Nanobody substitutions against a SAR86 lysozyme inhibitor domain

The site on this target, a C-type lysozyme inhibitor domain-containing protein from the SAR86 cluster, poses a problem of mixed chemistry. Its strands present a few aliphatic side chains among amides, a hydroxyl and several carboxylates. A binder has to cover the greasy parts without leaving the neighboring polar groups buried and unpaired. All structures and binding effects described here are computed, and none has been measured.

Target sequence: MKIKLLTLMVSTPFFINATEIICAGQGNQGELIAIELNYFEAKKEVQIDDMLYPIQIDNKFAIAWSNTADGVDFVNILSKINGSLQVIMNDEEGNQNLRASLQCVEAKKALF

Starting nanobody sequence: EVQLVESGGGLVQAGGSLRLSCVASGIDISVSKMAWYRQPPGNERDWVATIQPRSTSYADSVKGRFTVSRDNAKNTLYLQMNSLEPEDTATYYCWDWLLNIWGQGTLVTVSS

Predicted complex (target, then binder):
Amino acid sequence: MKIKLLTLMVSTPFFINATEIICAGQGNQGELIAIELNYFEAKKEVQIDDMLYPIQIDNKFAIAWSNTADGVDFVNILSKINGSLQVIMNDEEGNQNLRASLQCVEAKKALF
Amino acid sequence: EVQLVESGGGLVQAGGSLRLSCVASGIDISVSKMAWYRQPPGNERDWVATIQPRSTSYADSVKGRFTVSRDNAKNTLYLQMNSLEPEDTATYYCWDWLLNIWGQGTLVTVSS
């Protein structure tokens, strides 16, 4: 039972600045995209599904991280100001092509 | 703001050595893809070396002579240049793949 008060007292991961964020929008082919991510401010990591990504930029305006999927390199820039998440394909020379533009909100502030 | 500031350039005789530094701010270089480029006078900018968290790579013209490395505690990227040749004369630039940002450059002149 709550016996497990012990459980509550010992650790509450959400006190470690884990922020659940949900994002939705369209890709560059018009497809609908939705993702859920966890932002770990103290660890400087973003979790998407079971993958952890180190945050390369974290300031008062934005967080940014990169990943590779199916041989394509992506840069992800999430604005803290307006909630936009830009998913950008980067080539080896840093030439950028927008892959998706999503709107994000903290999950507890979602409308429905 | 992400900034890259190169230093350590100067005049050196052929066969000599020089170490360039690039101090980064606003980005965590320990988890970033960074590179050195150089621009010889009157010529296009050429790739020199790339460093990623777990790998390095070099242009053929500098392999065995140049070494890219980093000091994560100082958030600083290095280029150790040995056995310098007059053809190595150039302005050397530090580059960030994530945002495609360049430093101001540092001039290396190799005299015969």

Residues are numbered sequentially along each chain, with no antibody numbering scheme. In the starting model, the binder's CDR1 lies along target Pro54, Gln56 and Ile57, while CDR3 reaches from that stretch across Val75 to the turn running from Asn90 to Gln96. Each mutant is built on and compared with the reference, the best design up to that point.

The first mutant combines S32A in CDR1 with L98M in CDR3. Binder Ser32 hydrogen-bonds to target Gln56, and Leu98 packs against Gln56, Ile57 and Val75, with a backbone hydrogen bond to Gln96. From what the model says, the pair likely enhances binding, and it becomes the reference. Ala32 rests against Gln56. Met98 gives up Ile57 but keeps the other contacts and reaches target Ala64, Trp65 and Ser66. Elsewhere, binder Asn100 gains a hydrogen bond to the backbone of target Gly94, and binder Val2 leaves Ile57. Flexible methionine may fit the strand surface better than branched leucine, though neither substitution is tested alone.

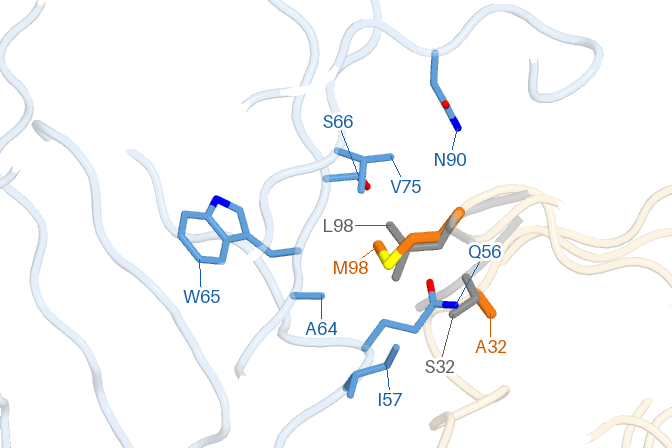
S32A and L98M near target Gln56, Ala64, Trp65, Ser66 and Val75, with old side chains gray, new ones orange and target residues blue. Throughout, dashed lines are the polar contacts of just the one model drawn; a bond that most other predictions lack is treated as absent in the text.

Next, A32S restores the serine while L99T changes CDR3. Binder Ala32 lies against target Gln56, and Leu99 against Ile57. The interaction made by this variant is predicted to lose much of the reference's strength, and no reliable binding mode emerges. Since the starting design docks with Ser32, suspicion falls on the shorter, more polar threonine as a partner for Ile57, but the two effects are not separated.

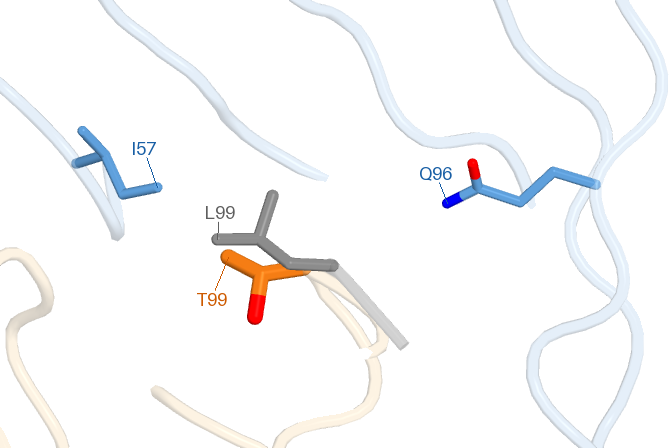
L99T beside target Ile57 and Gln96, with the mutant laid onto the earlier design's pose.

W97R replaces a broadly engaged CDR3 residue. Binder Trp97 lies across target Ser66, Asp73, Val75 and Asn90, and hydrogen-bonds to Asn90 through its own backbone and to the backbone of Asp91. With W97R in place, the binder is expected to underperform the reference by a wide margin. The model cannot place it with confidence. Arginine might seem suited to these acidic surroundings, but it probably cannot replace the broad, rigid face of the indole ring.

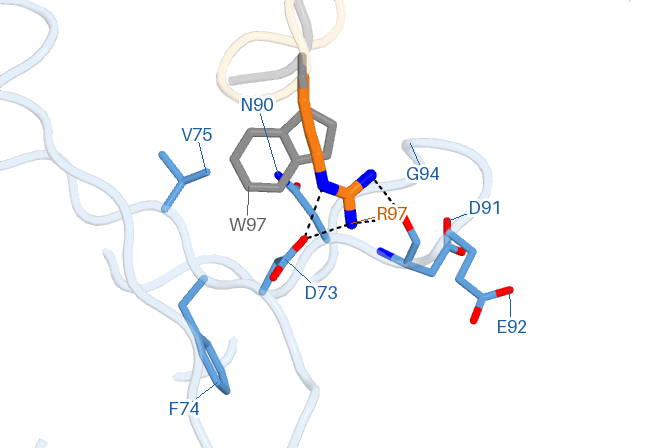
W97R among target Asp73, Val75, Asn90 and Asp91.

G26M and I27N alter adjacent CDR1 positions. Binder Gly26 only grazes target Ile57, and Ile27 in this reference only grazes Gln56 and Ile57. The pair is likely, relative to the reference, highly detrimental to binding. No dependable pose is found. Such light contacts do little to explain the loss, so the loop's shape may depend on glycine's backbone freedom, on a hydrophobic residue at position 27, or on both.

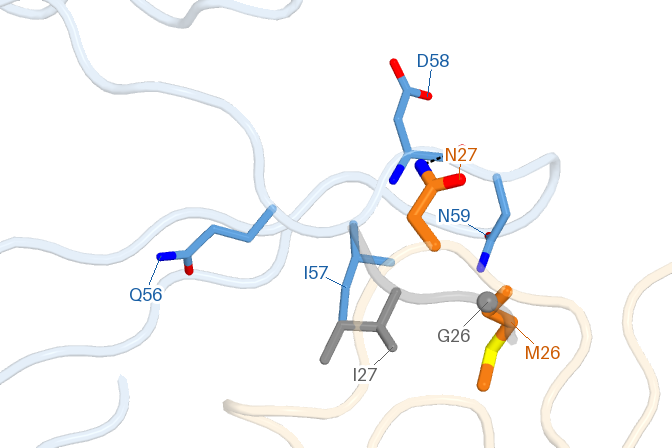
G26M and I27N near target Gln56, Ile57, Asp58 and Asn59.

Another CDR1 mutant pairs G26L with V31P. Binder Gly26 sits at the edge of target Ile57, and Val31 packs against Pro54 and Gln56. The model suggests that these substitutions greatly diminish binding. Yet Leu26 still brushes Ile57 and Pro31 keeps valine's partners, so the contacts give no explanation. Removing a glycine and adding a proline both restrict the backbone, and either could strain the loop.

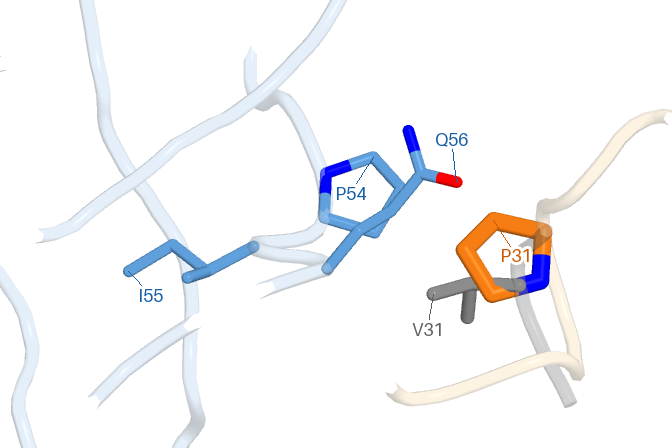
V31P against target Pro54, Ile55 and Gln56.

K33R changes a CDR1 lysine that has no consistent contact with the target. The interaction made by the K33R variant is predicted to gain strength over the reference, and the substitution is carried forward. Binder Arg33 forms a salt bridge with target Asp73. The charge is unchanged, so the benefit probably comes from geometry: arginine reaches a little farther, and its flat guanidinium group pairs well with a carboxylate.

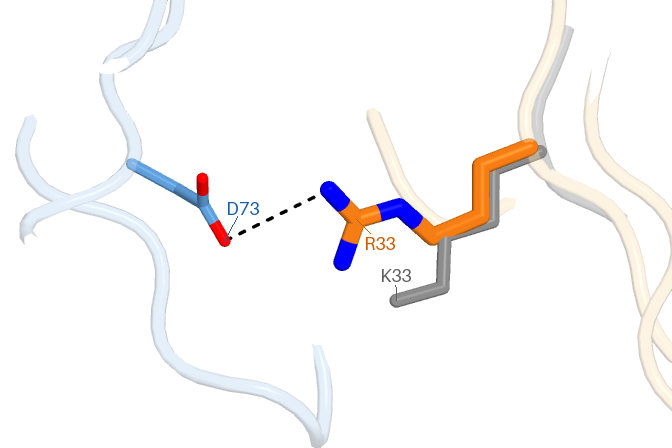
K33R and target Asp73.

D28E lengthens an acidic side chain in CDR1. Binder Asp28 packs against target Gln56, and their backbones share a hydrogen bond. With D28E in place, the binder roughly matches the reference in predicted binding, so Asp28 stays. Glu28 makes the same contacts, as is reasonable when the hydrogen bond does not involve the side chain.

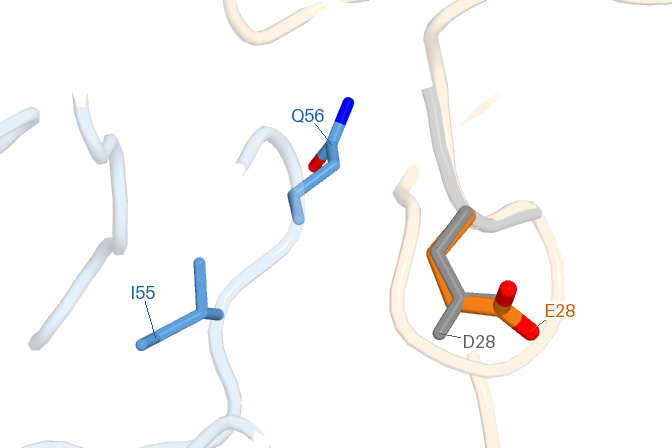
D28E beside target Ile55 and Gln56.

I27M acts on a CDR1 isoleucine that now rests on target Ile57. Relative to the reference, I27M is likely beneficial for binding, and this mutant becomes the new reference. Binder Met27 packs against Gln56 instead, and framework Val2 regains its contact with Ile57. An unbranched but still hydrophobic side chain may let the loop and the binder's N-terminus settle together on this stretch.

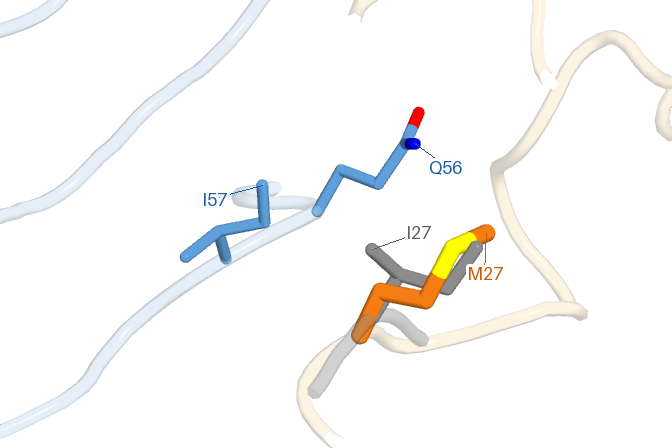
I27M next to target Gln56 and Ile57.

R33N puts a short, neutral amide in place of binder Arg33, the salt-bridge partner of target Asp73. According to the model, R33N likely diminishes binding sharply. The mutant has no well-defined docking position. Loss of the bridge may be only part of the reason, because earlier designs dock with a lysine that makes no stable contact. Positive charge near this acidic surface, or simply a long side chain, may also matter.

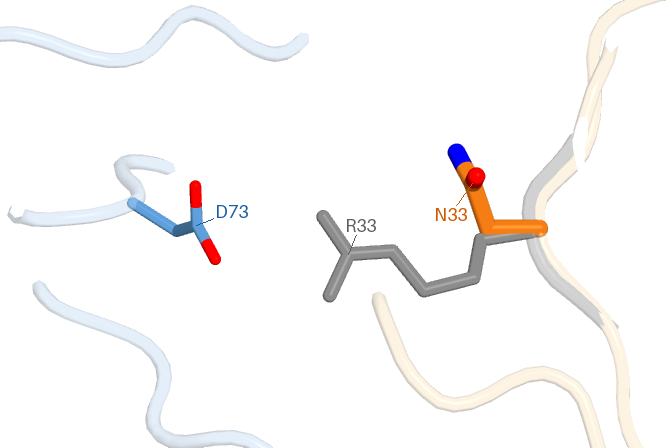
R33N and target Asp73, with the mutant laid onto the earlier design's pose.

V31N and N100Y change both loops at once. Binder Val31 covers target Pro54 and Gln56, while Asn100 lies against Gly94 and hydrogen-bonds to its backbone. The computed interaction of this variant falls far short of the reference's strength. The binder adopts a different pose, in which Asn31 has no persistent partner and Tyr100 packs against target Asn28, Gln29 and Arg99. Losing a nonpolar contact at one end of the site, or crowding the turn with a large ring at the other, could each displace it.

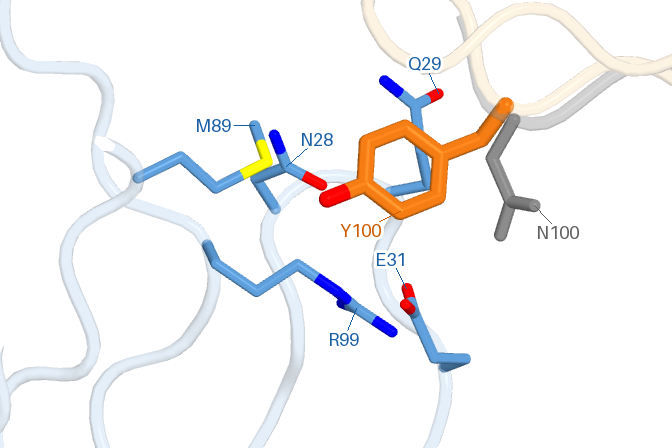
N100Y near target Asn28, Gln29 and Arg99, with the earlier binder laid onto the new pose.

W95K and W97S replace both CDR3 tryptophans. Binder Trp95 packs against target Glu93, and Trp97 spans Ser66, Asp73, Val75 and Asn90. With these substitutions in place, the binder is predicted to underperform the reference badly. No credible complex is obtained. A possible charge pair between lysine and Glu93 apparently cannot offset the loss of so much aromatic surface, although the share of each substitution is unknown.

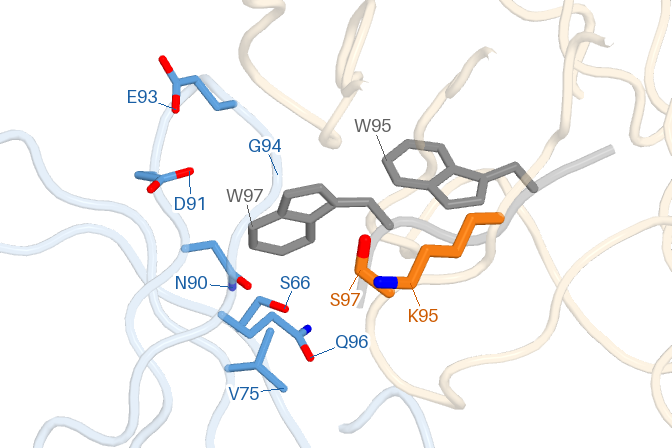
W95K and W97S near target Ser66, Val75, Asn90 and Glu93.

M27P introduces proline where binder Met27 packs against target Gln56. Against the reference, M27P is likely very detrimental to binding. The pose changes, and Pro27 has no lasting contact with the target. Proline shortens the side chain and constrains the backbone immediately before binder Asp28, so it may disturb that residue's backbone pairing with Gln56.

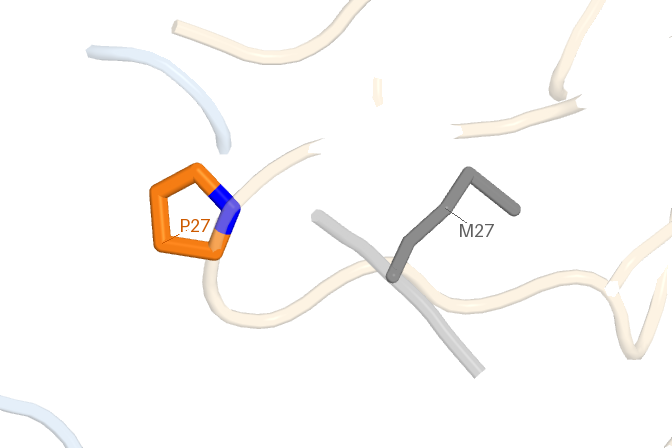
M27P, with the earlier binder laid onto the new pose and no target residue close enough to be drawn.

W97H comes together with N100S. Binder Trp97 covers the patch around target Val75 and bonds to Asn90 and Asp91, while Asn100 holds the backbone of Gly94. From what the model says, the pair likely weakens binding severely. His97 makes only a hydrogen bond to target Asp73, Ser100 just skims Gln96, and binder Trp95 comes away from Glu93. The two smaller side chains appear to loosen CDR3's hold on the turn.

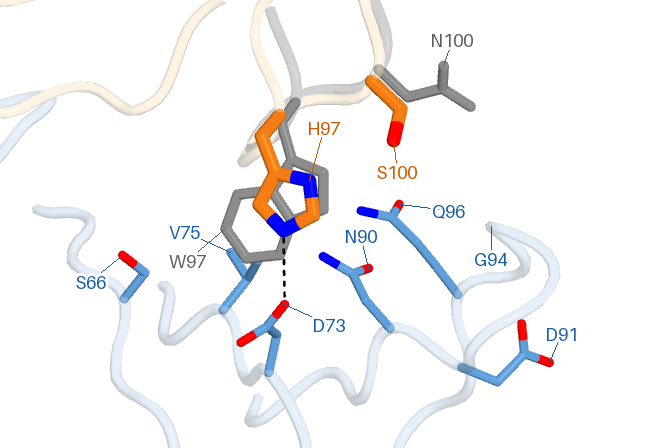
W97H and N100S among target Asp73, Val75, Asn90, Gly94 and Gln96.

W97R returns, this time on the reference carrying Arg33 and Met27, where binder Trp97 has the same contacts from target Ser66 to Asp91. The interaction is again predicted to lose a great deal of strength. Here Arg97 does form a salt bridge with Asp73, but tryptophan's packing and hydrogen bonds are gone. Binder Met98 picks up Ile57, while Val2 loses Ile57 and Trp95 loses Glu93. An ion pair seems a poor exchange for the ring, perhaps especially at a carboxylate that Arg33 can already serve.

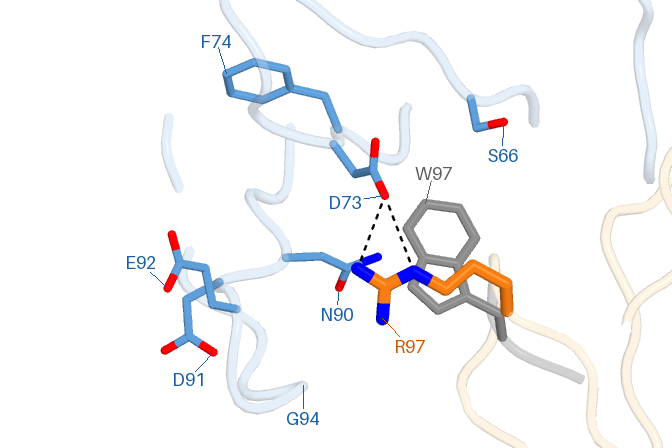
W97R near target Ser66, Asp73, Asn90 and Asp91.

W97H on its own puts a smaller ring where binder Trp97 covers target Ser66, Asp73, Val75 and Asn90. With W97H in place, the binder is expected to fall well below the reference, so this substitution is damaging in the model even without N100S. His97 packs and hydrogen-bonds with Asn90 but loses the other partners. Binder Met98 trades Ser66 for Ile57, and Val2 loses Ile57. Aromatic character alone seems insufficient without the indole's size.

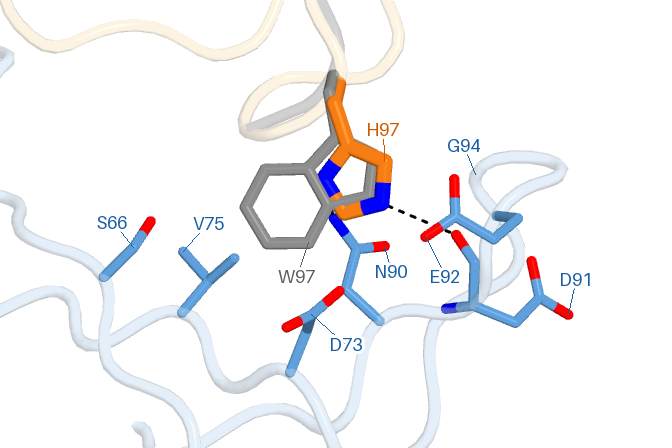
W97H near target Ser66, Asp73, Val75 and Asn90.

M98F places a ring where binder Met98 contacts target Gln56, Ala64, Trp65, Ser66 and Val75 and makes a backbone hydrogen bond to Gln96. Relative to the reference, M98F is likely to harm binding substantially. Phe98 keeps all these contacts and adds Ile57, while binder Ala32 loses Gln56. The contacts scarcely account for so large a drop, but a rigid ring may be too bulky for a space that accepts leucine or methionine.

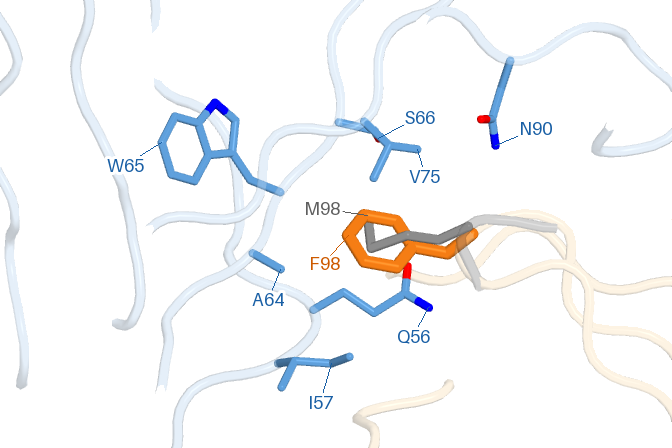
M98F among target Gln56, Ile57, Ala64, Trp65, Ser66 and Val75.

The best design overall carries I27M, S32A, K33R and L98M. It is predicted to bind far better than the starting nanobody, and its interface is modelled with confidence, including a hydrogen bond from binder Asp96 to target Gln56.

Final nanobody sequence: EVQLVESGGGLVQAGGSLRLSCVASGMDISVARMAWYRQPPGNERDWVATIQPRSTSYADSVKGRFTVSRDNAKNTLYLQMNSLEPEDTATYYCWDWMLNIWGQGTLVTVSS

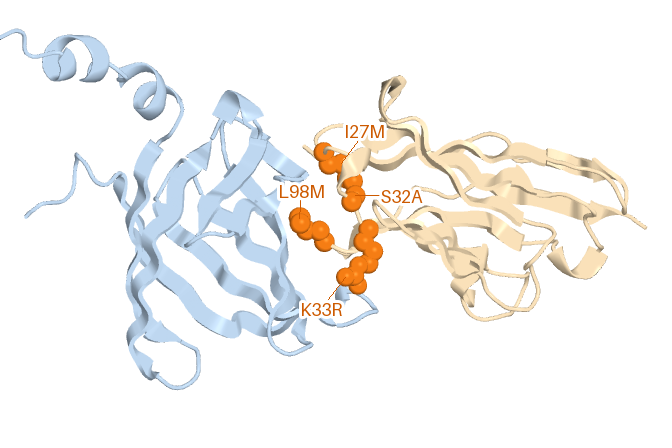
The whole final complex, with the target pale blue, the binder pale orange and the side chains that differ from the start as orange spheres.

The predictions favor a binder anchored by CDR3. Position 97 calls for tryptophan, lying over target Ser66, Asp73, Val75 and Asn90, and position 98 for a flexible hydrophobic side chain, with methionine the best seen. In CDR1, they favor arginine at 33 for target Asp73, methionine at 27 against Gln56, and a backbone hydrogen bond to Gln56 from position 28, where aspartate and glutamate serve about equally. Binder Ala32 is supported only in combination with Met98. Gly26, Val31, Trp95, Leu99 and Asn100 are worth keeping, although they were changed only in double mutants.

The predictions argue against shrinking position 97 or trading its ring for a charge, against phenylalanine at 98 and asparagine at 33, and against proline at 27 or, less certainly, 31. In these models the target prefers closely fitted nonpolar side chains on its strands, with a salt bridge added beside that packing and never in place of it.